The starting design is a 67-residue minibinder that the calculation cannot place with confidence on its target, a glutamyl-tRNA amidotransferase from Nitrospirota (the sequence may be one domain of it). All structures and binding outcomes here are predictions, with no measured affinities behind them.

Target sequence: MDILKKINEDLVTSMKSKEEGSGLRTSTLRMIKSAIKNAEIAKRGKGEITEEDITGVLSTMVKQRKESVEQYLKANRNDLAEKENKEIEIIQKYLPEQLSAEEVDEIIRATIQEAGITGAKDMGRLMKELMPKVKGKADGKLVSQRVKEILTPNS

Starting binder: HLTPAQRERVEDKLNNTLEALRVAMAKLYKAIFKGSSGKIMKKKRKLKKIIKILEKIIAILEAMLAQ

Backbone model:
Amino acid sequence: MDILKKINEDLVTSMKSKEEGSGLRTSTLRMIKSAIKNAEIAKRGKGEITEEDITGVLSTMVKQRKESVEQYLKANRNDLAEKENKEIEIIQKYLPEQLSAEEVDEIIRATIQEAGITGAKDMGRLMKELMPKVKGKADGKLVSQRVKEILTPNS
Amino acid sequence: HLTPAQRERVEDKLNNTLEALRVAMAKLYKAIFKGSSGKIMKKKRKLKKIIKILEKIIAILEAMLAQ
Repeated sequence: MDILKKINEDLVTSMKSKEEGSGLRTSTLRMIKSAIKNAEIAKRGKGEITEEDITGVLSTMVKQRKESVEQYLKANRNDLAEKENKEIEIIQKYLPEQLSAEEVDEIIRATIQEAGITGAKDMGRLMKELMPKVKGKADGKLVSQRVKEILTPNS
Repeated sequence: HLTPAQRERVEDKLNNTLEALRVAMAKLYKAIFKGSSGKIMKKKRKLKKIIKILEKIIAILEAMLAQ
């Protein structure tokens, strides 16, 4: 399993490193291993841990940290938000590349233009054209919300 | 002092406890913006106690790993 092998190799490298930030990287990689082990235990008797299972664990860790960043920024605790963001960066190395909100918007607008979509009546066709471009790279709720906002500017 | 198997179990406990601390901190900061009702204040006090306990456990586990 390439993801788990890469995580283990990077942990060993990080433990030997004296670079700035290596302590946080080591701690974060250990948290990843622990979370995967916990998921493995929870799966007991239902088959071996898969890459889909590992990707799900990592995605949950990122989502939880993004929620924390939001709360810390609201409280003007940029120090706590920065630490969470650094952990997110480390975890995301083992996930498929995710599209930013700006990149999602760009894809939506380009697809609208390419498909000649002019209004909300075409929303279903737009979503159909968008799906292969964003599948696995963006939150479906985010994409759907942005499509609605872009196609219905009168709100 | 710790066998390799014992060290791994302590590291797992430390990492799980660090995650629990992260969750409790996030909940506390979320509660700060909900106001000052008696129910919300009681939740804040409970979270602060939990955080304090988790910090003590982390210190113990870190000390075990430092040996």

Round 1 mutates binder Arg22 to Asn, in the first helix, where the uncertain pose leaves the original contacts unknown. The variant probably ranks worse, and the start remains the current lead. It too lacks a reliable pose, so contacts offer no explanation.

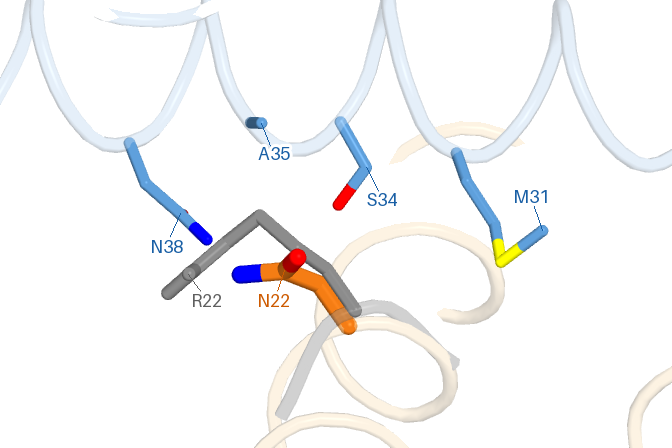
Arg22 to Asn near target Met31, Ser34 and Asn38, with the old binder laid onto the new pose; the old side chain is gray, the new one orange and target residues blue. Here and below, any dashes link polar atoms that lie close in one sampled model; the text follows the consensus of the predictions, so the two can differ.

Round 2 reverses a charge in the same helix with Glu11 to Lys, again with no known partner. The calculation disfavors it, and it is dropped. The binder's placement stays uncertain, as does the cause.

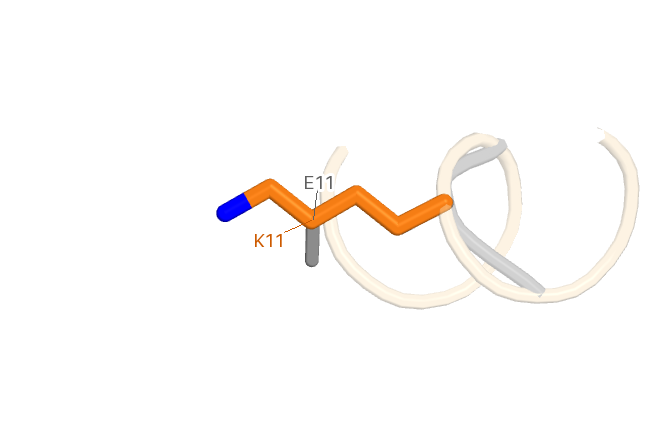
Glu11 to Lys, with the old binder laid onto the new pose and no target residue close enough to draw.

In round 3, Lys30 to Tyr puts an aromatic ring at a first-helix position with no established contacts. The ranking is about the same and lysine stays. No dependable pose emerges.

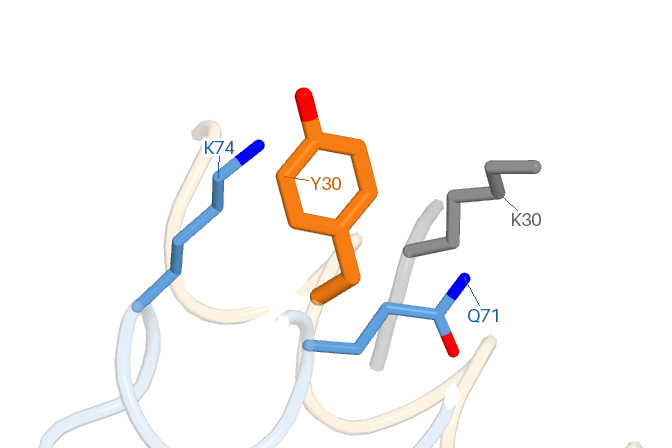
Lys30 to Tyr beside target Gln71 and Lys74.

Round 4 tries Arg22 to Met, keeping a long side chain but removing a charge whose partners are undefined. The variant scores below the start and is set aside, with no trustworthy pose to show why.

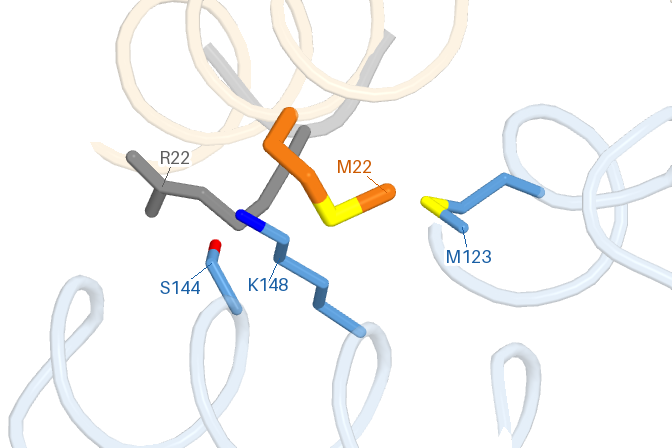
Arg22 to Met near target Met123, Ser144 and Lys148, with the old binder laid onto the new pose.

Round 5 mutates Phe33 to Asn, exchanging a first-helix ring with no assignable contacts for a small amide. The result is a large predicted gain, and the variant becomes the current lead. The binder now has a defined pose, in which Asn33 hydrogen bonds to both the backbone and side chain of target Gln71 and rests against target Lys74. An amide can donate and accept hydrogen bonds, which probably fixes the helix in a way phenylalanine cannot.

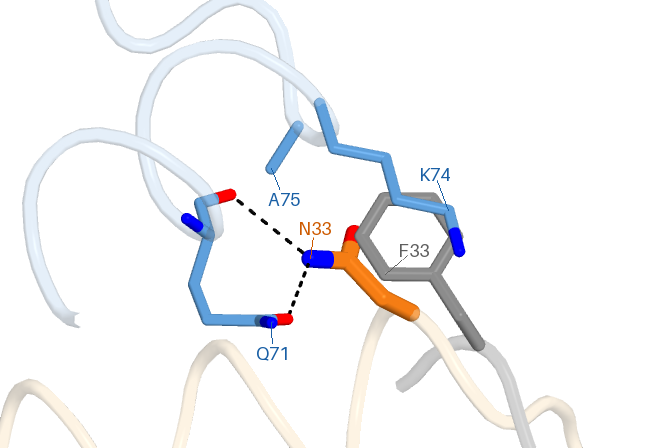
Phe33 to Asn beside target Gln71, Lys74 and Ala75.

Round 6 mutates Arg22 to Ser. In the current lead, the arginine hydrogen bonds to target Gln64 and Ser68, forms a salt bridge with Glu84 and lies against the like-charged Arg65. Serine ranks worse and is not kept. The binder adopts a different pose, with Ser22 against target Ser34 and Asn38, suggesting that arginine helps hold the earlier placement.

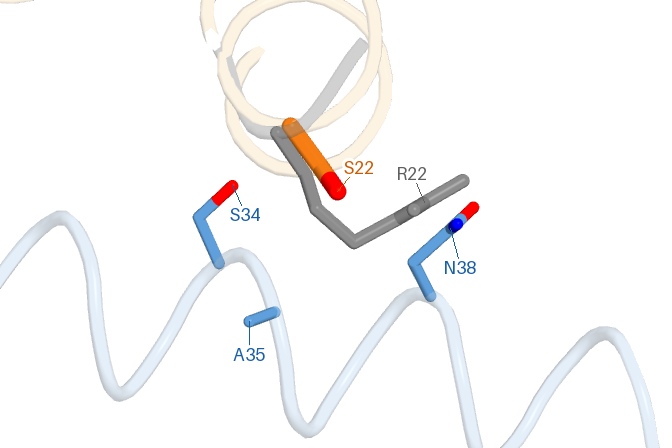
Arg22 to Ser near target Ser34, Ala35 and Asn38, with the old binder laid onto the new pose.

Round 7 mutates Ala26 to Leu, at a first-helix position whose only contact is a backbone hydrogen bond to target Tyr72. The mutation is favored by the calculation and joins the current lead. In place of that bond, leucine lies against target Glu67, Ser68 and Gln71. Binder Arg22 and Lys30 gain salt bridges to target Glu87 and Glu67, respectively, while binder Asn15 shifts from target Arg30 to Met31. The larger side chain may fill space along the target helix and settle its neighbors.

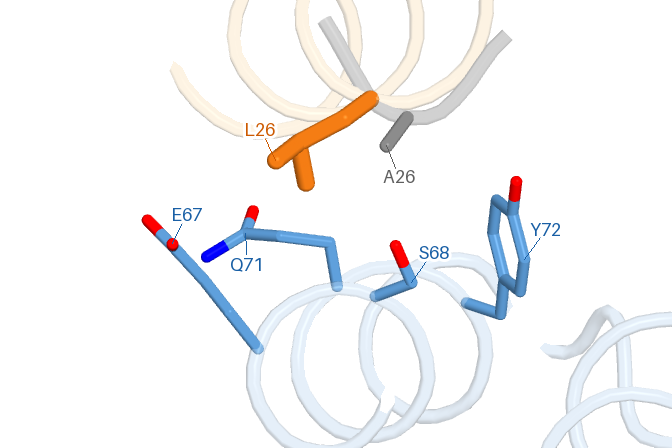
Ala26 to Leu among target Glu67, Ser68, Gln71 and Tyr72.

In round 8, Asn16 to Gln lengthens a first-helix amide that only grazes target Ser34 and Asn38. The ranking hardly moves, so asparagine stays. Gln16 finds no lasting partner, and binder Asn15 returns from target Met31 to Arg30. There was apparently little contact to lose.

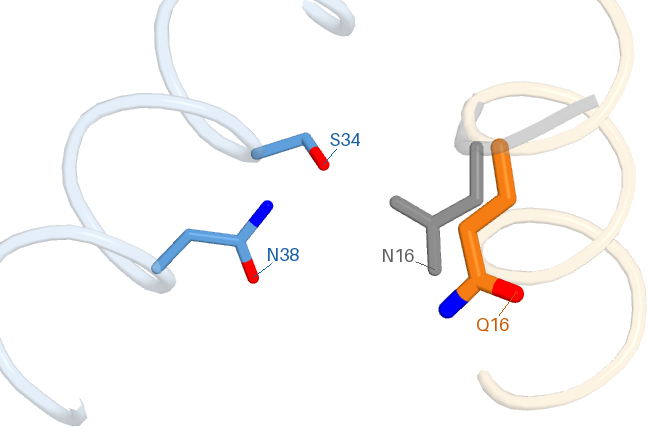
Asn16 to Gln near target Ser34 and Asn38.

Round 9 mutates Lys30 to Asn, shortening a side chain that lies along target Glu67 and Gln71 and pairs with the glutamate's charge. The predicted loss is large, and lysine is retained. Asn30 only brushes Gln71, so the loss of reach, packing and charge together is the likely cost.

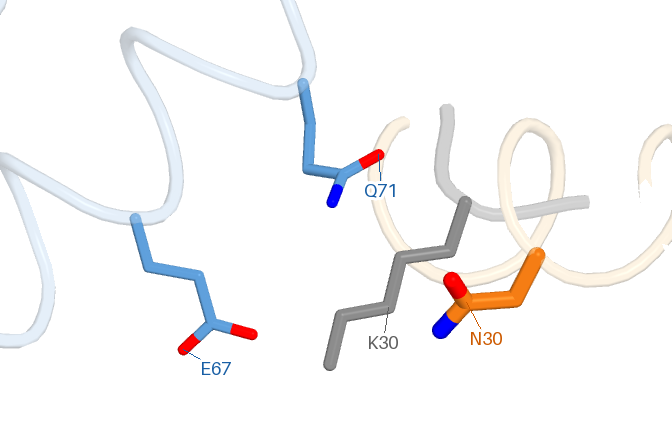
Lys30 to Asn beside target Glu67 and Gln71.

Round 10 tests Asn33 to Met, replacing the amide that bonds to target Gln71 and touches Lys74. This variant is far inferior by the score and is discarded. Methionine keeps the Lys74 contact but loses the hydrogen bonds. Like the phenylalanine comparison, this suggests that the site rewards polar bonding over hydrophobic bulk.

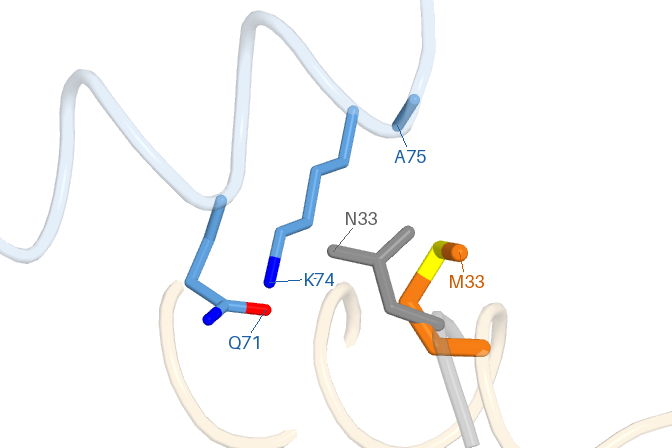
Asn33 to Met beside target Gln71, Lys74 and Ala75.

Round 11 mutates Asn15 to Gly, removing a first-helix side chain that sits against target Met31 and Ser34. The variant ranks better and becomes the current lead. Glycine itself only skims target Arg30, Met31 and Ser34, but binder Leu14 now meets Arg30. Binder Asp12 gains a backbone hydrogen bond to Ser34 and trades its salt bridge with target Lys37 for packing. Farther along, binder Arg22 loses its bridge to target Glu87, and binder Leu26 leaves target Glu67. Glycine usually destabilizes a helix, but here the lost bulk may let neighboring residues fit more closely.

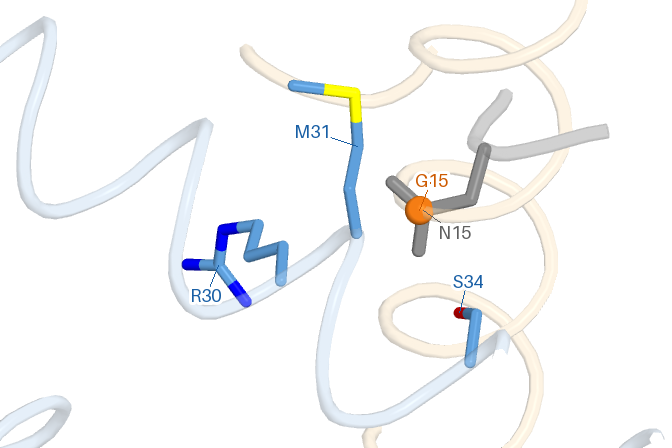
Asn15 to Gly near target Arg30, Met31 and Ser34.

In round 12, Glu11 to Gln neutralizes a residue that forms a salt bridge with target Arg30. The variant is about level with the current lead and is not adopted. Gln11 makes only faint contact with target Leu11, Arg30, Lys33 and Ser34, so the bridge appears to add little.

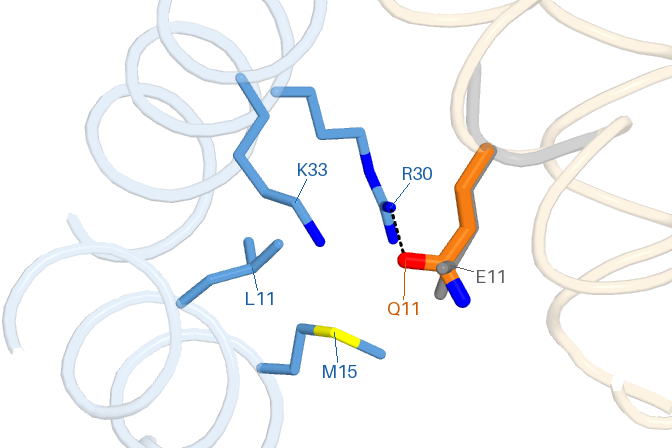
Glu11 to Gln near target Leu11, Met15, Arg30 and Lys33.

Round 13 mutates Tyr29 to Glu. This first-helix ring lies against target Tyr72, Ala75, Arg77 and Leu80 and hydrogen bonds to Arg77. The calculation has no clear preference, and tyrosine stays. Glutamate keeps the packing except at Leu80 and forms a salt bridge with Arg77, while binder Leu26 gains contact with Tyr72. These additions may offset losses elsewhere, including the bridge from binder Lys30 to target Glu67.

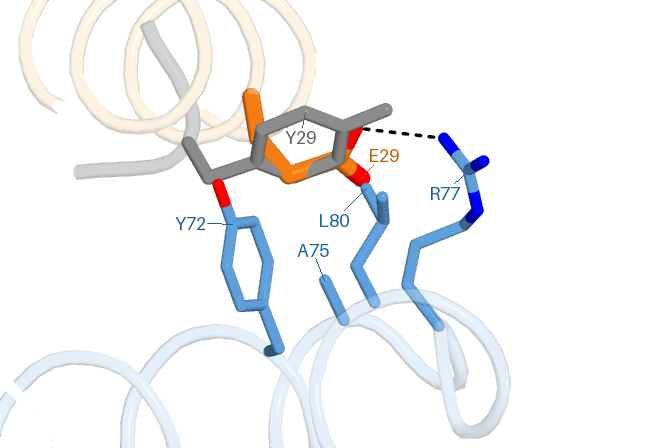
Tyr29 to Glu among target Tyr72, Ala75, Arg77 and Leu80.

Round 14 mutates Arg22 to Val, where arginine now bonds to target Ser68, pairs with Glu84 and leans on Arg65. Valine scores far below the current lead and is rejected. The binder can no longer be placed reliably. A short, branched, nonpolar side chain offers no hydrogen bonds and is a modest helix former, and either could matter on this charged patch.

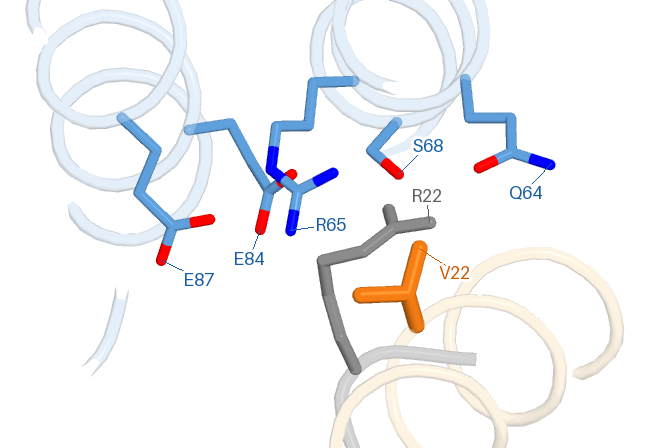
Arg22 to Val near target Arg65, Ser68 and Glu84, with the variant laid onto the earlier design's pose.

In round 15, Leu26 to Arg introduces a charge where leucine contacts target Ser68 and Gln71. There is no clear predicted gain or loss, and leucine remains. Arg26 lies against target Glu67 and Ser68, its long stem probably standing in for leucine. Binder Lys30 again loses its salt bridge without an overall penalty, so that bridge alone is unlikely to explain round 9.

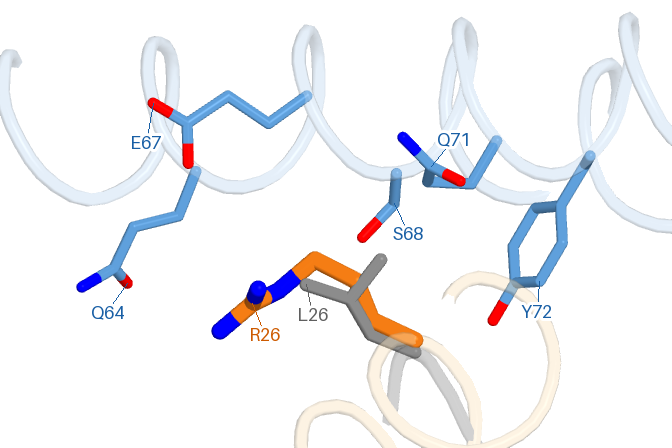
Leu26 to Arg among target Glu67, Ser68 and Gln71.

Round 16 mutates Met25 to Arg, at a first-helix position touching target Leu80. The two designs rank about equally, so methionine is kept. Arginine reaches target Tyr72 as well as Leu80, and binder Leu26 gains a backbone hydrogen bond to Tyr72. Repulsion from nearby target Lys83 may cancel these additions.

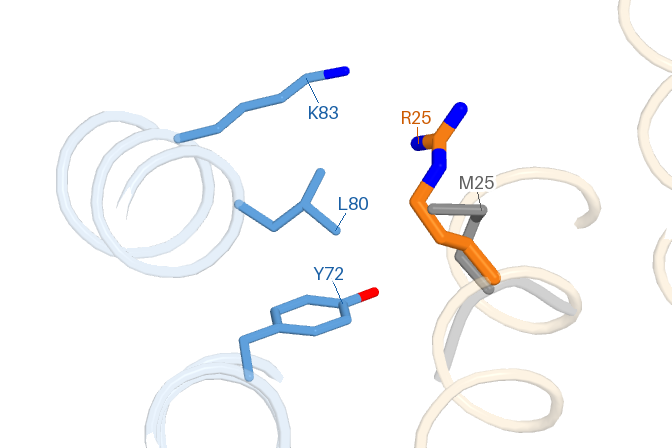
Met25 to Arg near target Tyr72, Leu80 and Lys83.

Round 17 tests Asn16 to Asp; in the current lead, this amide hydrogen bonds to target Asn38. The ranking is essentially unchanged, and the mutation is not carried forward. Aspartate keeps that bond and adds others to target Ser34, while binder Asp12 loses its backbone bond to Ser34 and regains its bridge to target Lys37. The polar contacts seem merely to be redistributed.

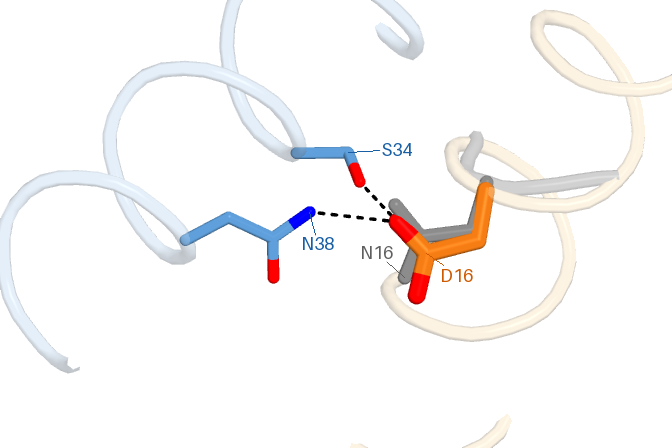
Asn16 to Asp beside target Ser34 and Asn38.

Round 18 mutates Arg22 to Pro, at the contact with target Arg65, Ser68 and Glu84. Proline is disfavored by the calculation, and arginine stays. The ring makes only glancing contact with target Met31, Gln64 and Arg65. Lost polar bonds and proline's strain on a helix probably outweigh the contacts gained by binder Asp12, Asn16 and Leu26.

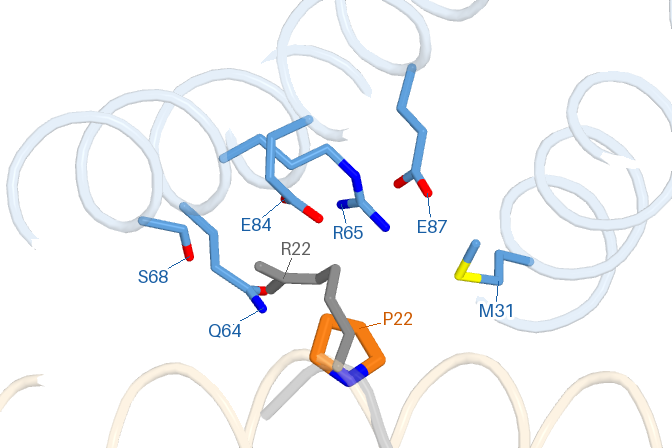
Arg22 to Pro near target Met31, Gln64, Arg65 and Glu84.

Round 19 repeats Arg22 to Asn, this time with arginine seated against target Arg65, Ser68 and Glu84. The variant roughly ties with the current lead, which is retained. Asn22 hydrogen bonds to target Glu87, and binder Glu19 to target Gln64. Binder Leu26 picks up target Glu67, while binder Leu18 loses target Arg30. The new bonds may compensate for arginine's, and the contrast with the probable loss in round 1 suggests that the effect depends on the surrounding sequence.

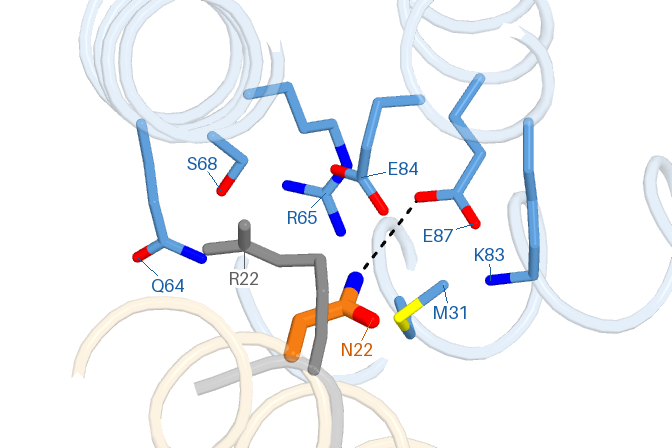
Arg22 to Asn near target Gln64, Arg65, Glu84 and Glu87.

The best design overall is that of round 11, which carries Phe33 to Asn, Ala26 to Leu and Asn15 to Gly. It ranks far better than the start and has a confidently predicted interface along its first helix.

Final binder: HLTPAQRERVEDKLGNTLEALRVAMLKLYKAINKGSSGKIMKKKRKLKKIIKILEKIIAILEAMLAQ

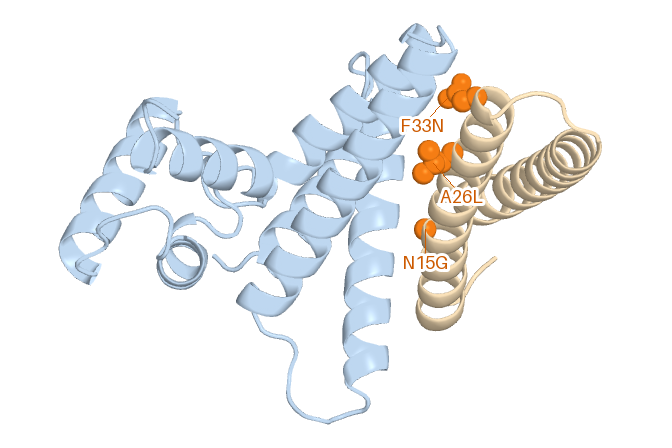
The final complex, with the target pale blue, the binder pale orange and side chains that differ from the start as orange spheres.

Against this target, the predictions favor a helix held mainly by binder positions 22, 26, 30 and 33. They prefer asparagine at 33, bonding to target Gln71, and the long lysine at 30, lying along target Glu67 and Gln71. Position 26 does better with leucine than alanine, and arginine serves about as well as leucine. Position 22 suits a polar side chain that reaches target Glu84 or Glu87: arginine or, in the final sequence, asparagine. At 15, facing target Met31 and Ser34, glycine is preferred to asparagine.

Binder positions 11, 16, 25 and 29 each tolerate a change of charge in the final design, while Leu18 and Glu19 contact the target but are untested. The predictions argue against phenylalanine or methionine at 33, asparagine at 30, and valine, proline or serine at 22. Methionine at 22 and lysine at 11 are also disfavored, though both are tested only in the poorly placed starting design.